# Fitting a minibinder to a CBS domain protein

A binder for this site has to solve a problem of mixed chemistry: nonpolar side chains on the target's helices and strands lie among basic and acidic ones, so covering the former means accommodating the charges of the latter. The target was a CBS domain-containing protein from a Nitrospirota bacterium, and the binder was a 65-residue miniprotein with three helices. Every structure and every effect on binding described here was computed, not measured.

Target sequence: MSMNKKTVRDFRPYEPPLVVGEDADIITLVGEFIRNPTLHHLCVIDKDRRLLGLINRKRLFKSLFLHHLSPDTRLSKIIGLLTAERSSDLMVTHLITCTEDDSIHDVIREMIEHKIREVPVLDGQERVLGFITIPMIMREWLEENRC

Starting binder: RLRYYQTPRGQEVLKRRAKKQLKALRENGISVEQHAKDVEEMEDDDGQKSKEDQQLVVKTIKELQ

Co-folded model of the target and the binder:
């Protein structure tokens, strides 16, 4: 089946997610990214494993080394990082996500338009099944275009 | 989507974040107005809408003043 007709479900198995609860401390977040250096995002979940938000690896890294930022970085711009003590303080909750029934064509468009490298795949109860990543999509493109 | 912050737990988290940030702004002599202007210039984190999240925190900070 050509990529134009595929849905997200056709890209299983998804990249396994990194997960923490909403009260995880900064040290725990760092440990998760060290253990799995492939993904750029960590999922914050509730007790029912529903996705609450994402923590970007670069944003966490910046929060660890605020004194290394450019001298012209205004303190006003980093207040959110400066005050973050737990996962729910760093997470972004206004997310771009997909479901298994979404067209991969639409997901690819979102990724290009919004410069997204990986998208969480959610089930019908908003639990994280995993991620669709650029390498996964490119691998499928390569399979379709081999002689 | 702002659905998490519409829940009772999300409201608690939002208010906690706002209170901590307001305290930090005051301790550093930074006006909420200057912070709001800087938030308008934020870029999203790898396609995630961090600007929209922080704008909601700023709105909550203004309500706490």
């Amino acid at each position: 089946m050509s990529m134009n007709k595929k849905t997200v479900r056709d890209f299983r198995p998804y990249e396994p997610p990194l997960v923490v609860g909403e009260d995880a401390d900064i040290i725990t977040l760092v440990g998760e990214f060290i253990r799995n250096p492939t993904l750029h995002h960590l999922c914050v979940i509730d007790k029912d494993r529903r996705l609450l938000g994402l923590i970007n690896r670069k944003r966490l890294f910046k929060s660890l080394f605020l004194h290394h930022l450019s001298p012209d970085t205004r303190l006003s711009k980093i207040i959110g990082l400066l005050t973050a003590e737990r996962s729910s303080d760093l997470m972004v909750t206004h997310l771009i996500t997909c479901t298994e029934d979404d067209s991969i064509h639409d997901v690819i468009r979102e990724m290009i338009e919004h410069k997204i490298r990986e998208v969480p795949v959610l089930d019908g109860q908003e639990r994280v099944l995993g991620f669709i990543t650029i390498p996964m999509i490119m691998r499928e493109w390569l399979e379709e275009n081999r002689c | 989507r702002l659905r998490y912050y519409q829940t009772p737990r999300g409201q608690e988290v939002l208010k906690r974040r706002a209170k901590k940030q307001l305290k930090a702004l005051r301790e550093n002599g930074i006006s909420v107005e200057q912070h709001a202007k800087d938030v308008e210039e934020m870029e999203d984190d790898d396609g995630q809408k961090s600007k929209e999240d922080q704008q909601l925190v700023v709105k909550t900070i203004k309500e706490l003043q």

Substitutions always refer to the binder, and each design was built on and compared with the best design so far.

## 1. I30T, G47Q, D53H

With I30T, G47Q and D53H, the modelled interface deteriorated sharply. No reliable bound arrangement emerged, so the new contacts are unknown. Originally, binder Ile30 had rested against target Leu75 and Ser76, binder Gly47 had grazed the target loop around Lys115, and binder Asp53 had hydrogen-bonded to target Thr93 and His94. Any of the three could have been responsible.

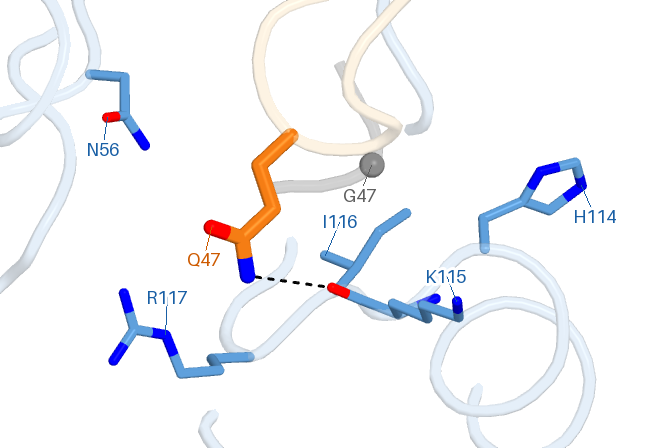
G47Q near target His114, Lys115 and Ile116, with the old side chain gray, the new one orange and target residues blue. Dashes in these pictures mark polar contacts in a single prediction; the description keeps to bonds found in a majority of the models.

## 2. R16E, D45E, Q54E

R16E, D45E and Q54E improved the modelled interface. In helix 1, binder Arg16 had paired with target Asp89 but sat beside target Arg86; glutamate turned that likely repulsion into a salt bridge. Binder residue 45 switched its salt bridge from target Arg59 to Lys62, while binder Glu54 took over Arg59. Better charge matching probably helped, and all three substitutions were carried forward.

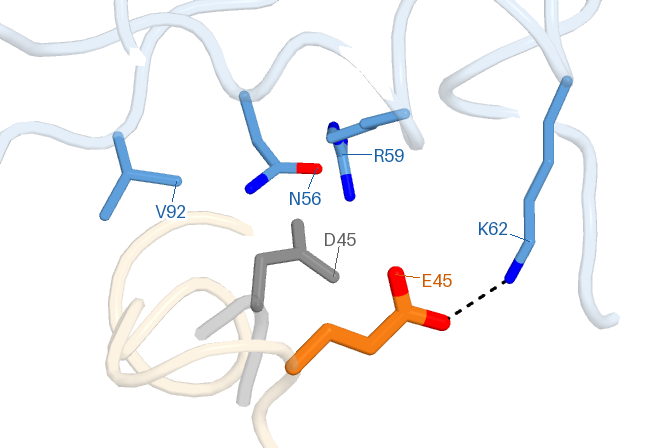
D45E with target Asn56, Arg59 and Lys62.

## 3. I30Q, H35F, Q48Y

The modelled interface improved again with I30Q, H35F and Q48Y. In the binder's loop, Tyr48 reached beyond glutamine's contacts to target Leu54, Leu95, Ile96 and Ile116, hydrogen-bonding to the Ile96 backbone and to Glu118. A ring with a polar tip plausibly suits such surroundings. Binder Gln30 retained isoleucine's partners, while Phe35 gave up histidine's hydrogen bonding to target Ser76. All three were kept.

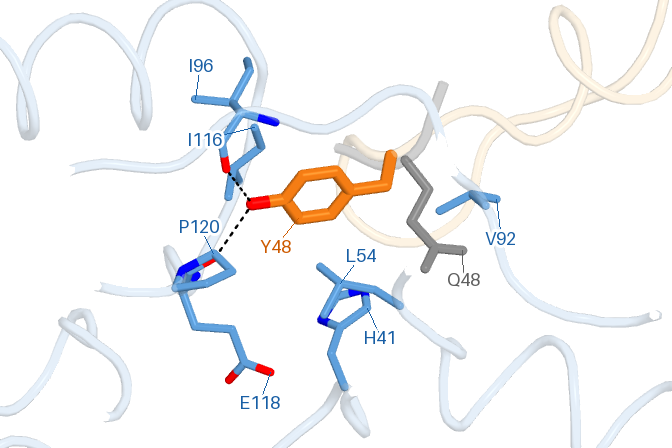
Q48Y among target His41, Leu54, Ile96, Ile116 and Glu118.

## 4. R9N, F35Y, K49V

Combining R9N, F35Y and K49V made the modelled interface much worse. Binder Arg9 had formed salt bridges with target Glu22 and Asp23, whereas neutral asparagine managed only a hydrogen bond to Glu22, a likely cost. Binder Tyr35 added contact with target Ile79, and residue 49 remained peripheral.

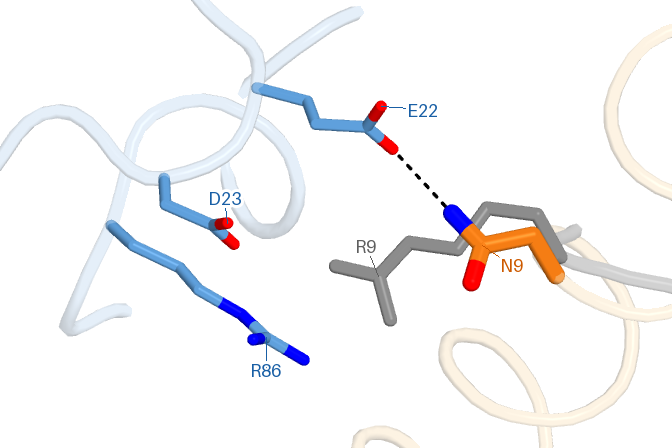
R9N beside target Glu22, Asp23 and Arg86.

## 5. A24V, Y48F

A large deterioration of the modelled interface followed A24V and Y48F. Binder Val24 gained contact with target Leu75, Ile79 and Thr83. Binder Phe48, lacking the hydroxyl, lost both of tyrosine's hydrogen bonds and lay toward target Asn56 and Arg59 instead. The hydroxyl may therefore have held the ring in place.

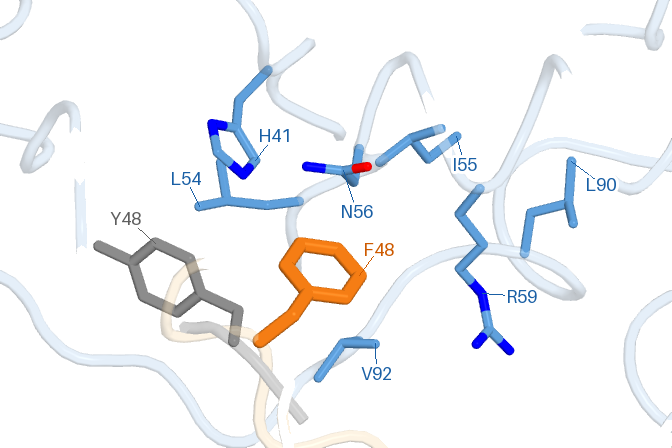
Y48F with target His41, Leu54, Asn56, Arg59 and Val92.

## 6. R9W, F35H

R9W and F35H caused the modelled interface to deteriorate markedly. Binder His35 hydrogen-bonded to target Ser76, and Trp9 leaned on target Leu52, but the salt bridges to target Glu22 and Asp23 disappeared. As with asparagine, the result suggested that position 9 needed its positive charge.

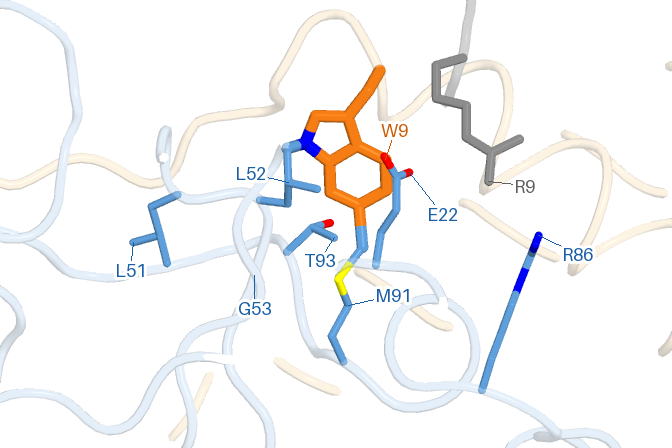
R9W near target Glu22, Leu52 and Arg86.

## 7. E16R, F35H, Y48F

The modelled interface deteriorated under E16R, F35H and Y48F. Binder Arg16 recovered its bonds to target Ser88 and Asp89 but again faced the like charge of Arg86. Binder Phe48 lacked tyrosine's hydrogen bonds, and the bond from His35 to target Ser76 evidently did not compensate.

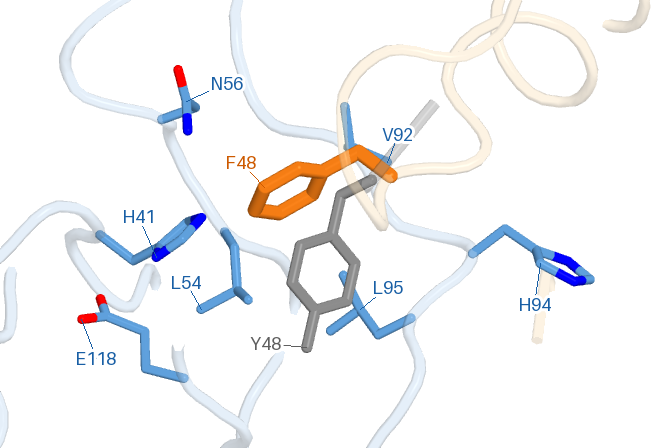
Y48F with target His41, Leu54, Val92 and Glu118.

## 8. E16H, Q21D, S50T

After E16H, Q21D and S50T, the modelled interface was far poorer. Binder His16 lost the salt bridge to target Arg86. Binder Asp21 hydrogen-bonded to target Thr83 but placed a charge against nonpolar Ile79, which may have been costly. Binder Thr50 exchanged serine's hydrogen bond to target Arg59 for contact with Val92.

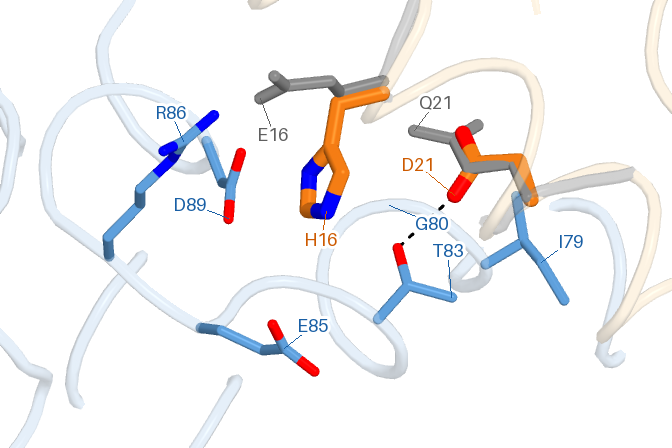
Q21D and E16H with target Ile79, Thr83 and Arg86.

## 9. Q34P, D38E

Q34P and D38E, both in helix 2, brought a steep deterioration in the modelled interface. Binder Pro34 lost contact with target Arg74, and proline can also distort a helix. Binder Glu38 bonded to the backbone of target Leu75 and Ser76 but lacked aspartate's salt bridge to Arg74. Keeping a charge did not keep its partner.

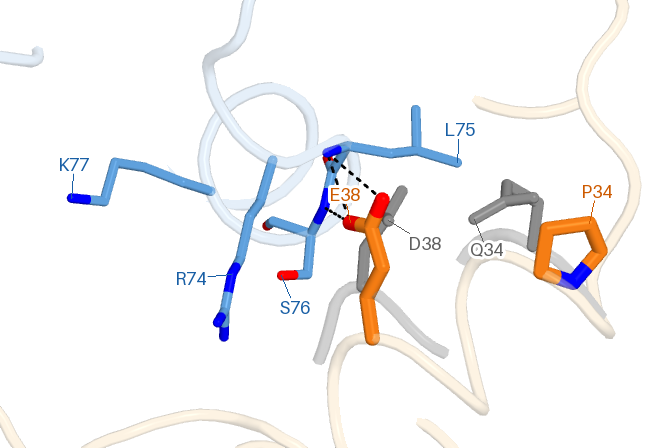
D38E and Q34P against target Arg74, Leu75, Ser76 and Lys77.

## 10. R3F, D46E

With R3F and D46E, the modelled interface deteriorated. Binder Phe3 traded a salt bridge with target Glu126 for contact with His94. Binder Asp46 had engaged target Asn56, Lys58 and Arg117, but glutamate only skimmed the surface, and nearby binder Tyr48 lost hold of target Ile96. The extra methylene may have been too much for this loop.

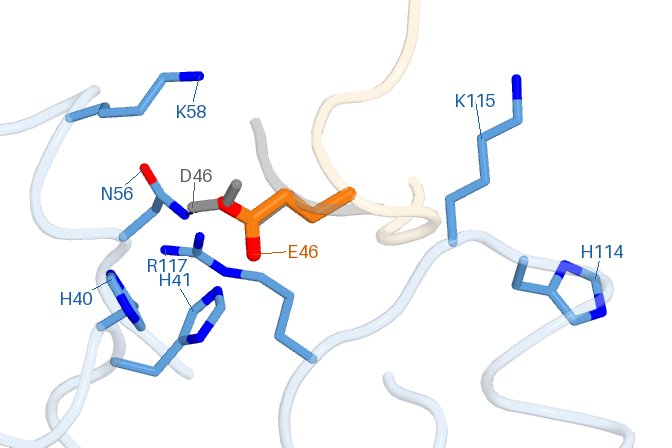
D46E near target Asn56, Lys58 and Arg117.

## 11. K20V, Q30V, S50T

K20V, Q30V and S50T left the modelled interface worse. Binder Val20 touched target Thr83 but could not replace lysine's salt bridges to Glu85 and Asp89, a plausible cause. Binder Val30 kept glutamine's partners, while Thr50 met target Arg59 without serine's hydrogen bond.

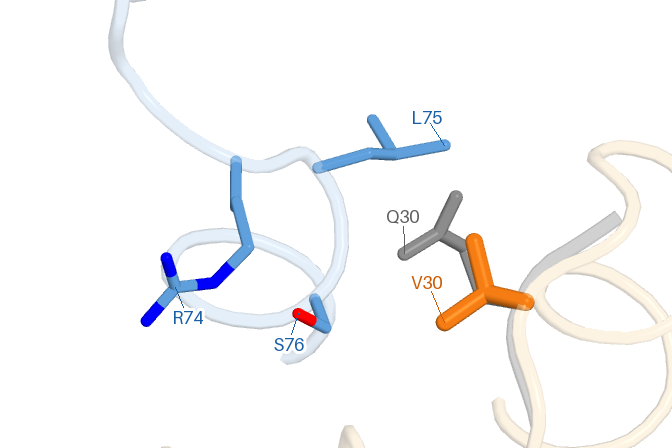
Q30V beside target Arg74, Leu75 and Ser76.

## 12. R1G, R3K, Y48F

The modelled interface deteriorated with R1G, R3K and Y48F. Binder residue 1 was marginal before and after, and Lys3 preserved the salt bridge to target Glu126. That pointed toward binder Phe48, which again made no hydrogen bonds and lost contact with target Ile96 and Ile116.

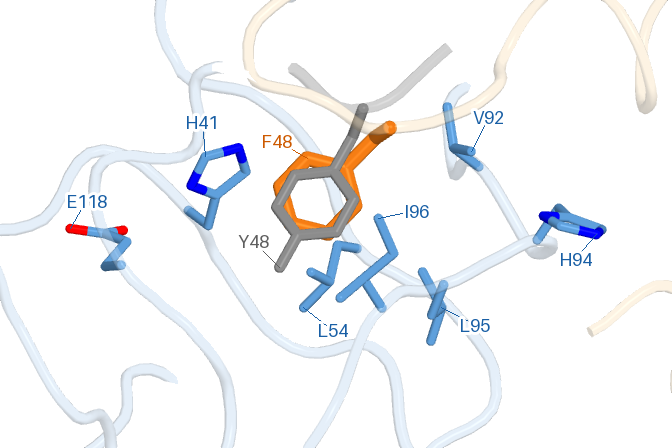
Y48F with target His41, Leu54, Leu95, Ile96 and Glu118.

## 13. V13T, Q21H

Introducing V13T and Q21H into helix 1 worsened the modelled interface. Binder residue 13 stayed at the fringe, while His21 kept contact with target Ile79 and exchanged Thr83 for Gly80. These small shifts did not clearly explain the outcome.

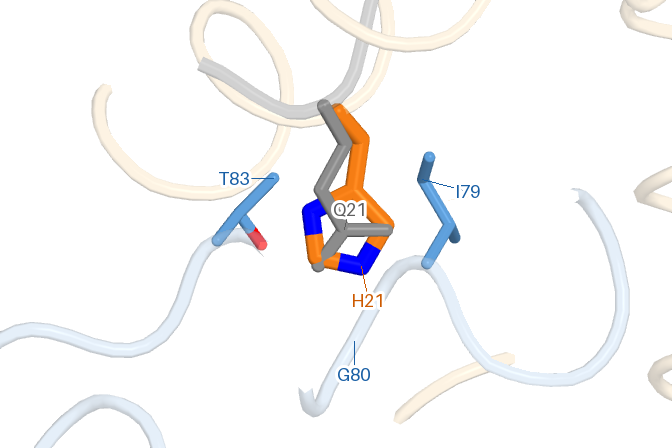
Q21H against target Ile79, Gly80 and Thr83.

## 14. F35H, Y48Q

F35H and Y48Q made the modelled interface deteriorate severely. Binder His35 regained a hydrogen bond to target Ser76, but Gln48 touched only target Val92 in place of tyrosine's whole network. Losing both ring and hydroxyl was the likelier cause.

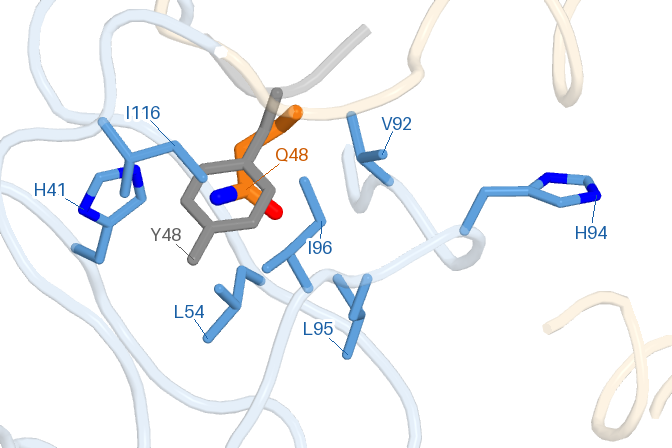
Y48Q with target Leu54, Val92, Ile96 and Ile116.

## 15. E16Y, E45Y, G47M

The modelled interface suffered badly from E16Y, E45Y and G47M. Binder Tyr16 hydrogen-bonded to target Glu85 but forfeited the Arg86 salt bridge, and binder Tyr45 had no stable partner. Binder Met47 reached target His114 and Lys115. Removing two acids near basic residues probably outweighed this, although losing glycine's flexibility could also have mattered.

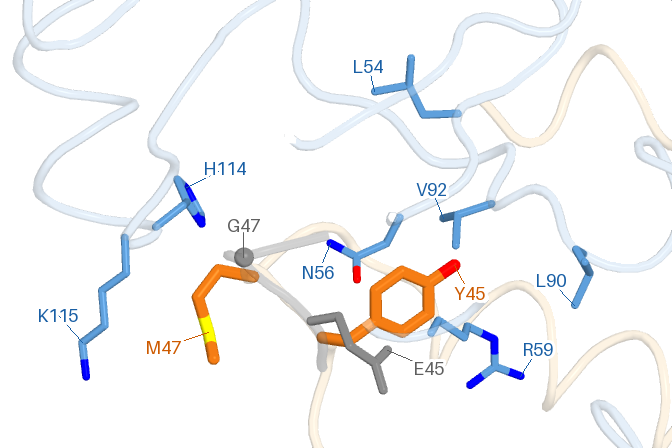
E45Y and G47M near target Asn56, Arg59, His114 and Lys115.

## 16. L2A, D53M

L2A and D53M produced a much poorer modelled interface. Binder residue 2 made little contact either way. In helix 3, binder Asp53 had hydrogen-bonded to both the backbone and side chain of target Thr93, whereas methionine merely brushed Met91. Losing that polar anchor was the likely cost.

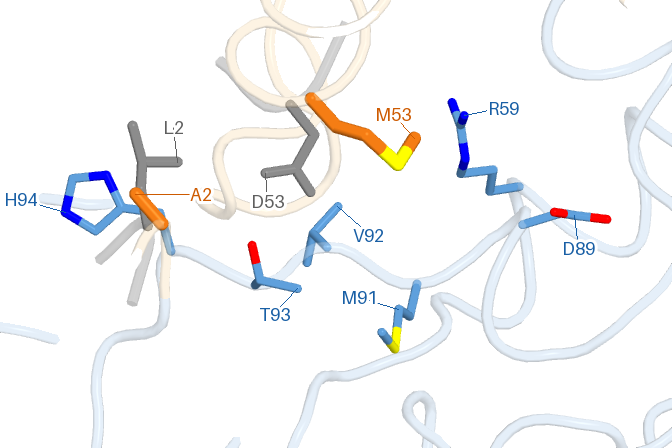
D53M and L2A near target Met91, Thr93 and His94.

## 17. L2T, Q30I

With L2T and Q30I, the modelled interface improved, and both substitutions were kept. Binder Thr2 made no lasting contact. Binder Ile30 met target Leu75 and Ser76 as glutamine had, perhaps offering leucine a better nonpolar match. Elsewhere, binder Asp46 and Gly47 gained hydrogen bonds to target His41 and His114, respectively, so the source of the gain was uncertain.

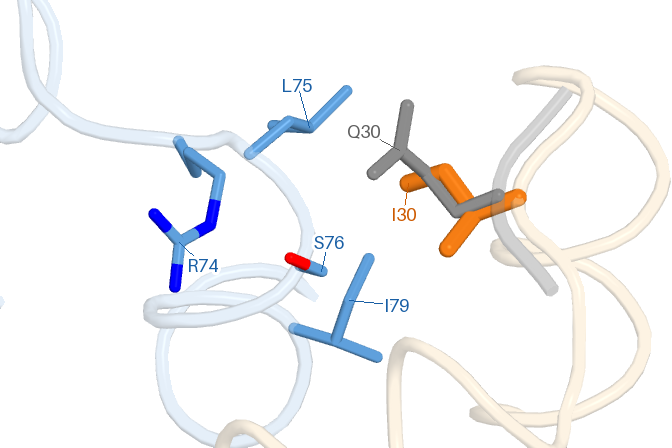
Q30I against target Leu75, Ser76 and Ile79.

## 18. A24L, I30V

A24L and I30V left the modelled interface essentially unchanged and were not adopted. Binder Leu24 added target Leu75 and Leu82 to alanine's contact with Ile79, while the smaller Val30 lost target Ser76. The effects may have cancelled, or both may have been minor.

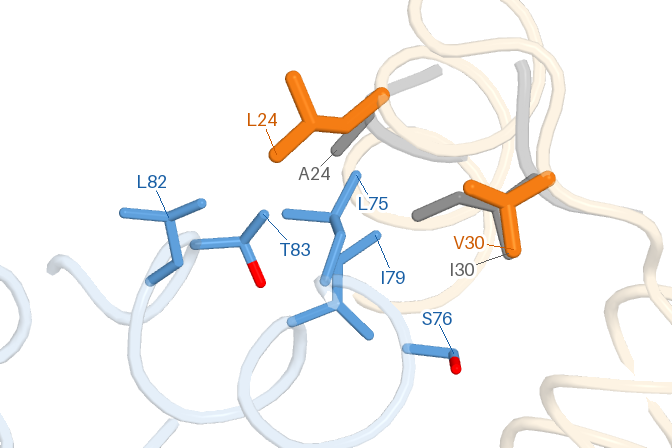
A24L and I30V with target Leu75, Ser76, Ile79 and Leu82.

## 19. E16R, Y48Q

A pronounced deterioration of the modelled interface accompanied E16R and Y48Q. Binder Arg16 once more confronted target Arg86. Binder Gln48 hydrogen-bonded to target His41 and touched Val92, but lost tyrosine's nonpolar contacts and its bonds to Ile96 and Glu118. Both changes probably contributed.

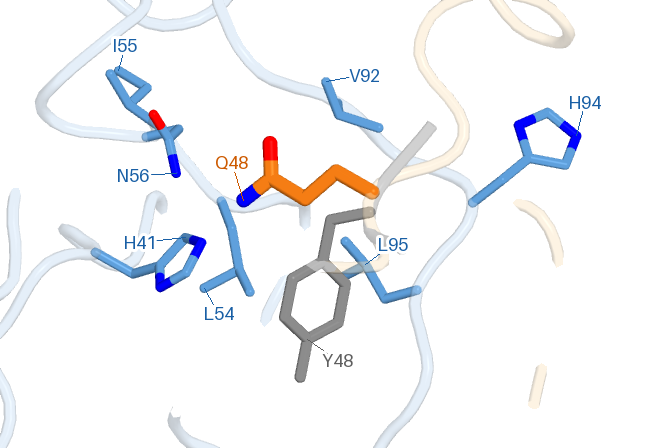
Y48Q with target His41, Leu54, Val92 and Leu95.

## What this target wants from a binder

Design 17 was the best overall, carrying L2T, R16E, H35F, D45E, Q48Y and Q54E. Its modelled interface was confidently predicted and far better than the starting one.

Final binder: RTRYYQTPRGQEVLKERAKKQLKALRENGISVEQFAKDVEEMEDEDGYKSKEDEQLVVKTIKELQ

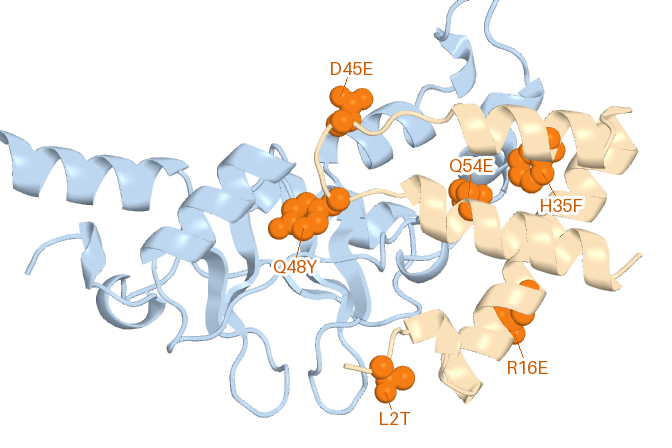
The whole final complex, with the target pale blue, the binder pale orange and side chains that differ from the start as orange spheres.

Because substitutions always came in groups, preferences at single positions are inferences. The predictions most consistently favored tyrosine at binder position 48, with its ring against target Leu54, Leu95, Ile96 and Ile116 and its hydrogen bonds to Ile96 and Glu118. Every design replacing it with phenylalanine or glutamine deteriorated.

They also favored locally matched charges: binder Arg9 for target Glu22 and Asp23, binder Glu16 for target Arg86, and binder Lys20 for target Glu85 and Asp89. Short aspartates suited binder positions 38, 46 and 53, facing target Arg74, His41 and Thr93, respectively. The target's Leu75 and Ile79 patch was covered by uncharged binder residues, including Gln21, Leu25, Ile30 and Phe35, and extra bulk at position 24 brought no evident gain.

The predictions argued against placing a positive charge opposite target Arg86 at position 16, lengthening the anchoring aspartates, putting proline in helix 2, or trading salt bridges and hydrogen bonds for nonpolar contact alone.